Engineer: The target is an EAL domain-containing protein from Escherichia coli, possibly just one domain of it. Its sequence is: MQKNHYLKNSYLILNQCQNFFLKNNTFCSLNVDEEMAHILISESSLLSLLKSIPFLWLEINEMAIRKKPRQSFAIQKLSEVCRLMMDDFGTGNTSFSALRSEIFSAVKIDKKLLWHHTTDKNDLLCIVTQLRMLCPIVIAEGVETPNYKKEAIRAGAYGLQGWLFPGCYFDNLEHISVA

The starting design is a 77-residue minibinder: MSPIKAKYYADEELGIIAQIPEAPDGKKFLNALIDTKDKEKAKEVIRKFAKQKGLKIEIRKVIPLGDFYLVLSRIIQ

The predicted pose of the binder on its target:
Amino acid sequence: MQKNHYLKNSYLILNQCQNFFLKNNTFCSLNVDEEMAHILISESSLLSLLKSIPFLWLEINEMAIRKKPRQSFAIQKLSEVCRLMMDDFGTGNTSFSALRSEIFSAVKIDKKLLWHHTTDKNDLLCIVTQLRMLCPIVIAEGVETPNYKKEAIRAGAYGLQGWLFPGCYFDNLEHISVA
Amino acid sequence: MSPIKAKYYADEELGIIAQIPEAPDGKKFLNALIDTKDKEKAKEVIRKFAKQKGLKIEIRKVIPLGDFYLVLSRIIQ
Repeated sequence: MQKNHYLKNSYLILNQCQNFFLKNNTFCSLNVDEEMAHILISESSLLSLLKSIPFLWLEINEMAIRKKPRQSFAIQKLSEVCRLMMDDFGTGNTSFSALRSEIFSAVKIDKKLLWHHTTDKNDLLCIVTQLRMLCPIVIAEGVETPNYKKEAIRAGAYGLQGWLFPGCYFDNLEHISVA
Repeated sequence: MSPIKAKYYADEELGIIAQIPEAPDGKKFLNALIDTKDKEKAKEVIRKFAKQKGLKIEIRKVIPLGDFYLVLSRIIQ
């Protein structure tokens, strides 16, 4: 019940903000765990709303879905109607199964990885290049300075997240600027 | 336009996901993500993978990437 209210509140916020995303041709993401995924596929009104919001990505933490996202009926069903992003890449329980599942349209590199590798442009470029061979869309988070933005774009990130970008901190939603 | 996903090789027992790209001049590389936090184990794994494929490699870079290592190498045949 609490997660149903979370999802409904997120949709209300999205409804208030959709002109911003459409006008600026930008995207946002919503964190979704397995319980929320089940709610989304079980309530036709929420699923219909999800289908009607093309700028919304769902962020899935692999650990939160018990390490096998390809086997989750709910996640598989959601991948058919919405773009999915793998959050928390490289945090100790990422499996080759998840990386190879083809359920995910994007992978998000953690801000600590971005910050660590911005001191050498070749390292970030190499990292993003190799990740794109596994998951074609790479999102960089923690883009808090113009230099981080410059280096993430040079490395080939498709999307950027961080305070540098105009717009909105929405309670449950994160803005994705297209590079 | 959807990004094009590149071909890769995976060996879950070794903990490696690898690609063998070719440069325009014909040079080949073996580049891999290796599921370890141990730098020396990452080198061992890519060398073992190369040997299993009959490849001789020269490791060029070993880059920590969270819970993985990214190892870049050149195939020298």

What is the site like?

Analyst: It spans helices and loops of the target, with hydrophobic residues such as Phe96, Ile127 and Met133 alongside charged ones such as Arg100 and Asp123. Every structure and outcome here is a computed prediction, not a laboratory measurement.

Engineer: The starting design is our first parent, the best design so far. Its Leu72, on strand 5, rests against target Cys126. Does Leu72His disrupt association?

Analyst: No, predicted association is essentially unaffected, and the parent stays. His72 still meets Cys126, as binder Lys61 and Ile63 now do too. The histidine ring seems able to stand in for leucine here.

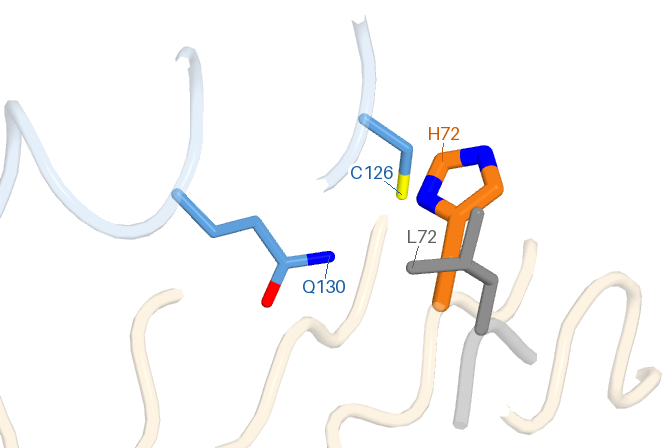
Leu72His beside Cys126 and Gln130, with the old side chain gray, the new one orange and target residues blue. Each close-up shows one of several predicted models, with close polar atoms joined by dashes; the text counts only contacts that most of the models share.

Engineer: Binder Glu12, in a loop, only grazes target Phe96. Does Glu12Met retain, exceed or fall short of the parent's binding?

Analyst: It falls short in the prediction. The variant cannot be placed reliably on the target, so there are no contacts to explain why. Losing the negative charge may matter.

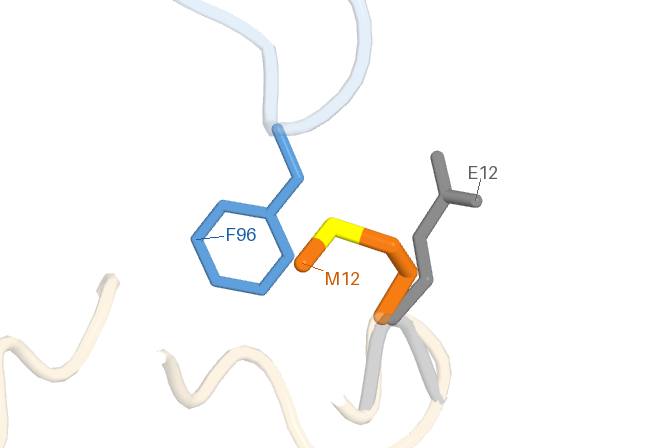
Glu12Met near target Phe96, with the variant laid onto the parent's pose.

Engineer: Back at binder Leu72, against target Cys126, how well does the design bind after Leu72Phe?

Analyst: Probably about as well as before, according to the model, so the parent stays. Phe72 touches target Cys126 and Gln130, and binder Leu33 picks up target Phe96. The ring apparently fits without adding much.

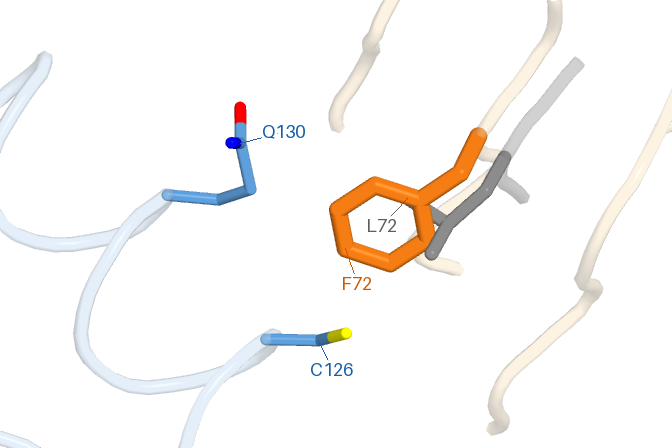
Leu72Phe with target Cys126 and Gln130.

Engineer: Binder Lys27 sits in a loop and has no stable contact with the target. Should Lys27Glu bind worse than the parent?

Analyst: No, it is predicted to bind better, and it becomes the parent. Glu27 has no stable contact either, and binder Ile17 loses target Leu134, so the contacts don't explain the gain. The charge reversal might act at a distance.

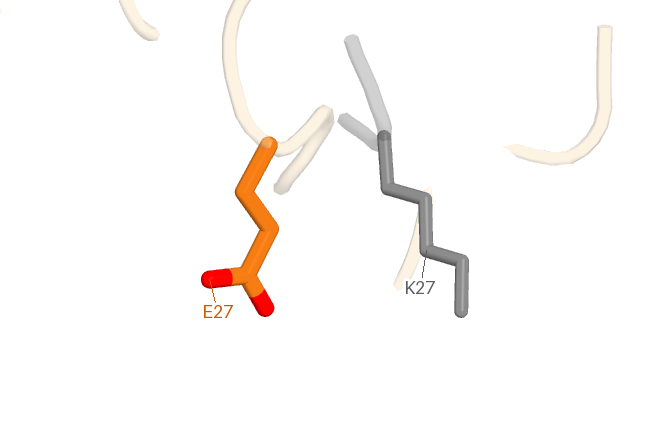
Lys27Glu, with no target residue close enough to draw.

Engineer: Binder Lys61, on strand 4, lies against target Asp123 and forms a salt bridge with it. Does Lys61Gln disrupt association?

Analyst: Yes, severely in the prediction, and no dependable pose emerges. Glutamine can hydrogen bond but carries no charge, which suggests that the charge pair helps anchor the binder.

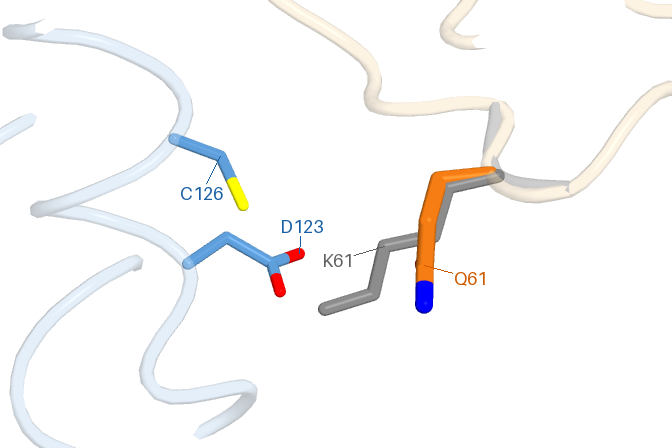
Lys61Gln near target Asp123 and Cys126, with the variant laid onto the parent's pose.

Engineer: Binder Ala6, in a loop, contacts target Met133. Where does Ala6Val stand against the parent?

Analyst: It exceeds the parent's predicted binding and is carried forward. Val6 merely brushes target Thr129, but binder Pro3, Ile4 and Asp25 now reach target Arg132, Leu125 and Lys121, respectively. The bulkier side chain may help indirectly, by reseating the binder.

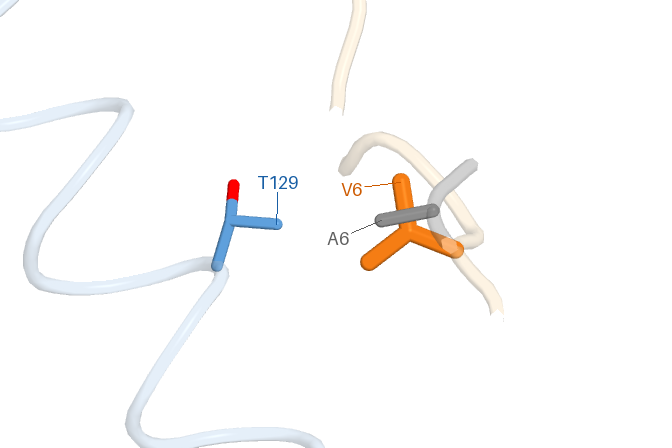
Ala6Val near target Thr129, with the old binder laid onto the new pose.

Engineer: In this parent, binder Glu27 hydrogen bonds to target Asn122. How well does Glu27Ile bind?

Analyst: Much less well, the model predicts. Ile27 finds no lasting partner and the binder shifts, losing the hydrogen bond from its Ile17 to target Gln130. Since glutamate outdoes both lysine and isoleucine, this position plausibly prefers a negative charge or a hydrogen bond acceptor.

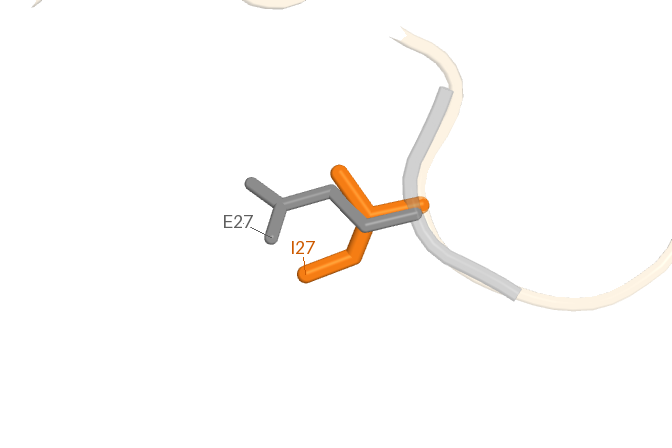
Glu27Ile, with the old binder laid onto the new pose and no target residue close enough to draw.

Engineer: Binder Gln19, on strand 2, lies against target Thr129, Gln130 and Met133, and hydrogen bonds to the Gln130 backbone. Should Gln19Ile bind worse?

Analyst: Yes, it is expected to be worse than the parent. Ile19 keeps only Met133, and the pose moves. Isoleucine's side chain cannot hydrogen bond, which may be the cost.

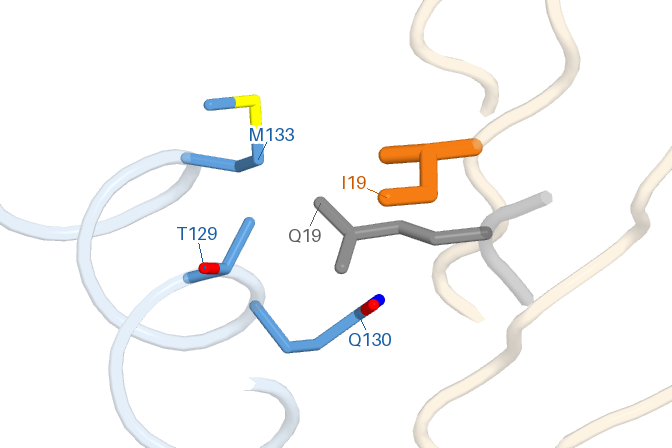
Gln19Ile with target Thr129, Gln130 and Met133.

Engineer: Binder Phe29, on strand 3, leans on target Asn122 and Cys126. Does Phe29Met disrupt association?

Analyst: Yes, modelled association weakens. Met29 holds no steady contact, and the binder changes position. A flexible chain is probably a poor substitute for the broad, rigid face of the ring.

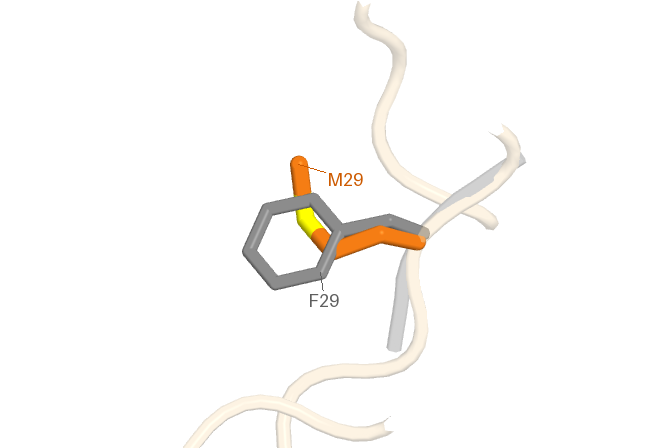
Phe29Met, with the old binder laid onto the new pose and no target residue close enough to draw.

Engineer: Binder Pro3, in a loop near the N terminus, touches target Arg132. Does Pro3Met match, exceed or fall short of the parent?

Analyst: Its predicted binding falls short. Met3 does not engage the target, the pose shifts, and neighbouring Ile4 comes off target Leu125. Proline restricts the backbone, so it may hold this end in place.

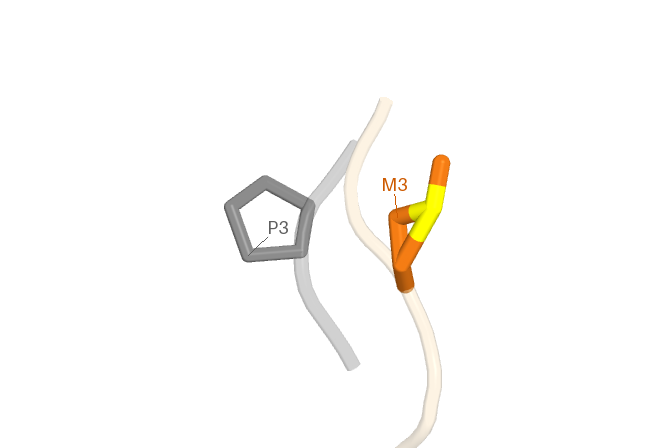
Pro3Met, with the old binder laid onto the new pose and no target residue close enough to draw.

Engineer: And how well does it bind when that same proline, against target Arg132, is changed by Pro3Thr?

Analyst: Far less well than the parent, by prediction. Thr3 also lacks a stable contact, and the shifted binder again loses target Leu125. Neither a hydrophobic nor a small polar replacement serves, which points to proline's own shape.

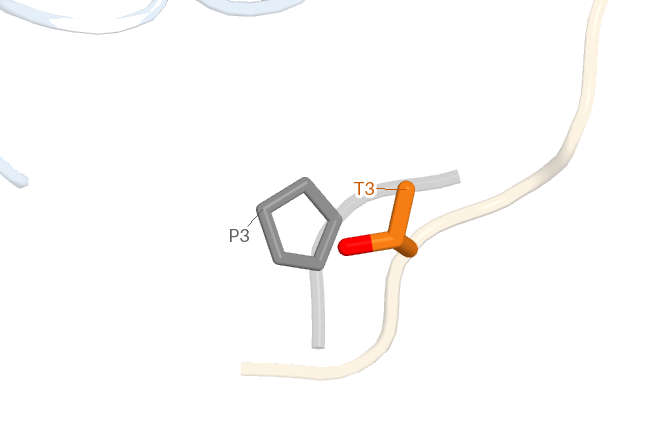
Pro3Thr, with the old binder laid onto the new pose and no target residue close enough to draw.

Engineer: Return to binder Gln19, with its hydrogen bond to target Gln130 and its contacts with Thr129 and Met133. Should Gln19Thr bind worse?

Analyst: No, it is predicted to be about the same, and the parent stays. Thr19 touches Met133 and hydrogen bonds to Gln130. Elsewhere, binder Ile4 gains target Arg154 while Pro3 loses target Arg132. Threonine and isoleucine are both beta-branched, so their different outcomes suggest that a polar group matters here.

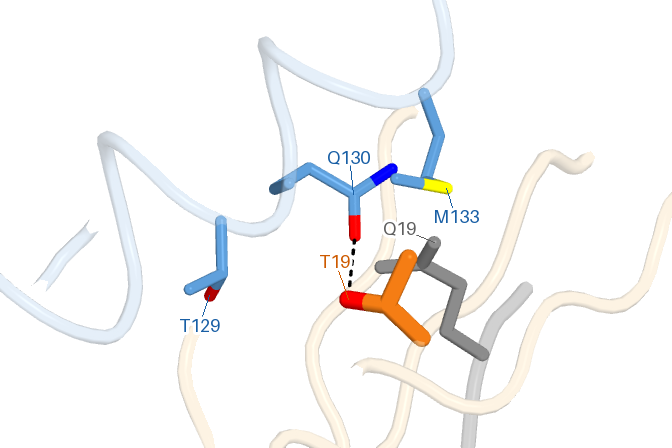
Gln19Thr with target Thr129, Gln130 and Met133.

Engineer: In the current parent, binder Leu72 nestles against target Asp123, Cys126 and Ile127. Does Leu72Ser disrupt association?

Analyst: Yes, the computed association is weaker. Ser72 only just reaches Cys126, and the pose changes. Serine is probably too small to fill the space.

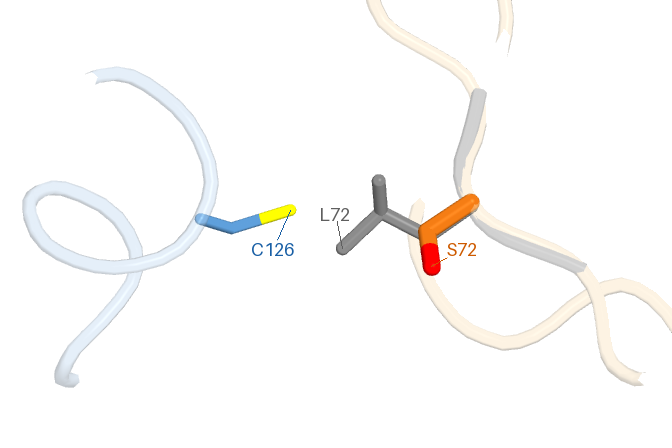
Leu72Ser near target Cys126, with the old binder laid onto the new pose.

Engineer: With leucine on those same target residues, how does Leu72Trp compare with the parent?

Analyst: It falls far short in predicted binding. Trp72 contacts target Cys126 and Thr129 and hydrogen bonds to Gln130, but it leaves Asp123 and Ile127, and the binder is displaced. Tryptophan is likely too bulky. Histidine and phenylalanine are tolerated, though in the starting design, so the position seems to have a size window.

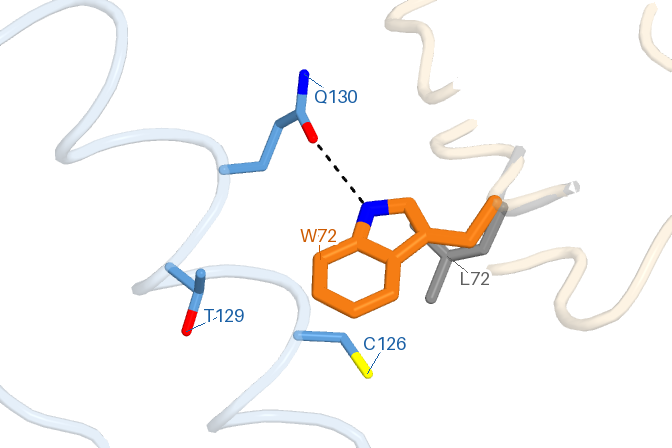
Leu72Trp with target Cys126, Thr129 and Gln130, with the old binder laid onto the new pose.

Engineer: Binder Phe29 still covers target Asn122 and Cys126. After Phe29Val, how well does the design bind?

Analyst: Probably less well, the prediction says. Like methionine, valine makes no stable contact and the pose shifts. Being hydrophobic appears insufficient without the ring's reach and shape.

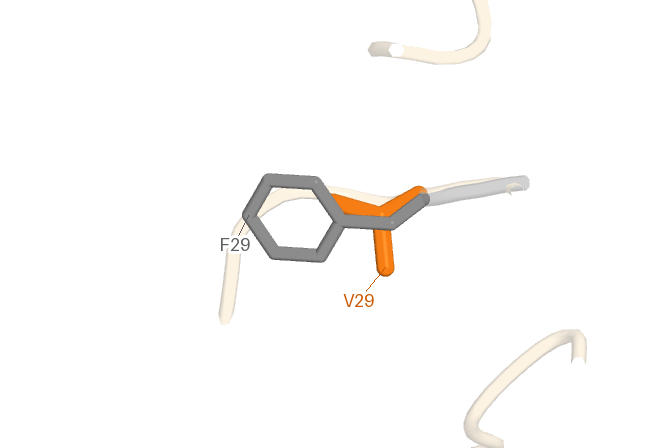
Phe29Val, with the old binder laid onto the new pose and no target residue close enough to draw.

Engineer: Binder Phe68, in a loop, sits against target Phe96. Should Phe68Ile bind worse than the parent?

Analyst: Yes, far worse in the model. Ile68 touches target Phe89 and Thr94 as well as Phe96, but the binder moves and its Ile17 loses target Met133. Extra neighbours evidently need not help, and the pairing of aromatic rings may be what counts.

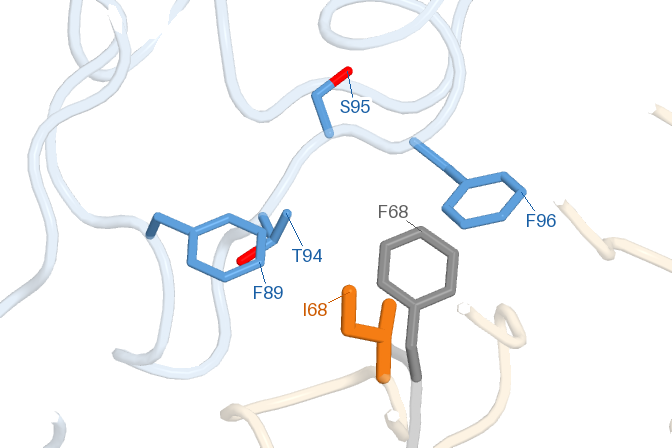
Phe68Ile with target Phe89, Thr94, Ser95 and Phe96.

Engineer: Binder Leu33, on strand 3, contacts target Phe96, Gln130 and Leu134. Does Leu33Phe disrupt association?

Analyst: No, predicted association is strongly promoted, and this becomes the parent. Phe33 keeps those partners and adds target Leu99 and Leu131, so it likely fills a hydrophobic hollow that leucine only partly occupies. Binder Glu12 also forms a salt bridge with target Arg100, but that appears in several variants predicted to be weaker, so it is unlikely to explain the gain alone.

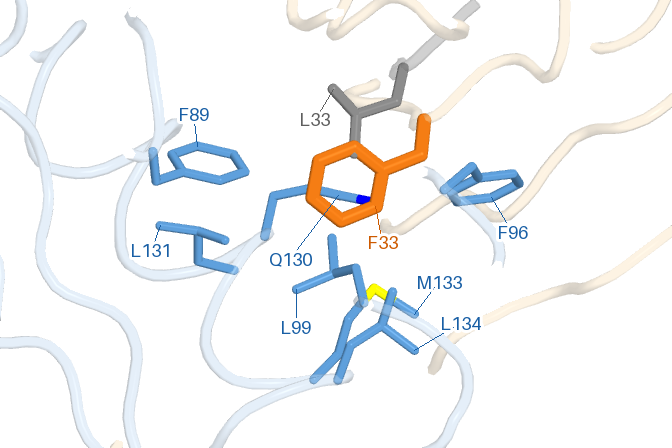
Leu33Phe among target Phe89, Phe96, Leu99, Gln130, Leu131, Met133 and Leu134.

Engineer: Binder Pro21, in a loop, makes only glancing contact with target Thr129. Does Pro21Gln retain, exceed or fall short of the parent's binding?

Analyst: It is predicted to retain it, and the parent stays. Gln21 hydrogen bonds to the backbone of target Cys126 and rests on Thr129, while binder Gln19 loses Thr129. The gains and the loss may roughly cancel.

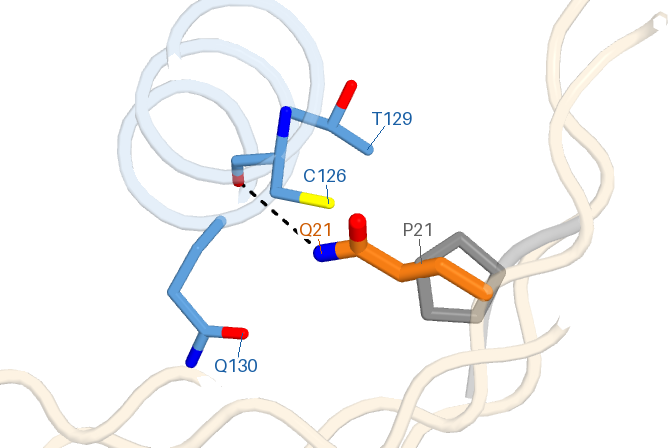
Pro21Gln with target Cys126, Thr129 and Gln130.

Engineer: Which design is best overall?

Analyst: The one carrying Ala6Val, Lys27Glu and Leu33Phe. It is predicted to bind far better than the start, with a confidently modelled interface. Its sequence is: MSPIKVKYYADEELGIIAQIPEAPDGEKFLNAFIDTKDKEKAKEVIRKFAKQKGLKIEIRKVIPLGDFYLVLSRIIQ

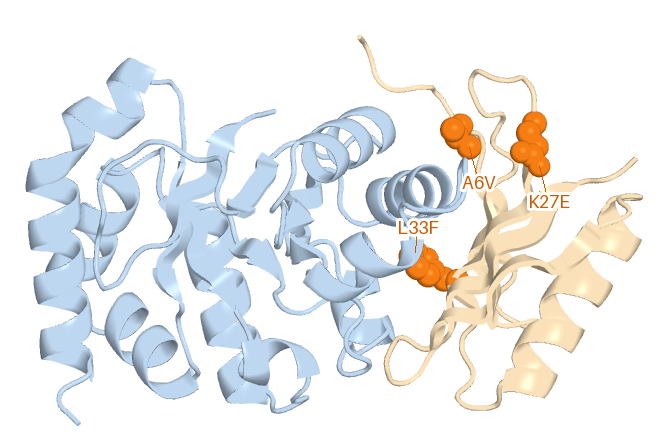
The final complex, with the target pale blue, the binder pale orange and the side chains that differ from the start as orange spheres.

Engineer: So what does this target want from a binder?

Analyst: The predictions favor a well-filled hydrophobic centre. Binder Phe33 sits among target Phe96, Leu99, Leu131 and Leu134, joined on Phe96 by binder Phe68 and Ile17. Around target Cys126, they favor phenylalanine at binder position 29 and a medium-sized side chain such as leucine at 72.

Beside that, they favor matched polar chemistry: binder Lys61 facing target Asp120 and Asp123, Glu27 by target Asn122, Glu12 by target Arg100, and glutamine or threonine at 19 by target Gln130. Near the binder's N terminus, Pro3 and Val6 are preferred, perhaps for how they seat the binder.

They disfavor neutralizing Lys61, putting hydrophobic residues at 12, 19 or 27, replacing Pro3, trading the rings at 29 or 68 for aliphatic chains, and going very small or very large at 72. Most of those mutations shift or unsettle the whole modelled pose, and new contacts elsewhere do not make up for it.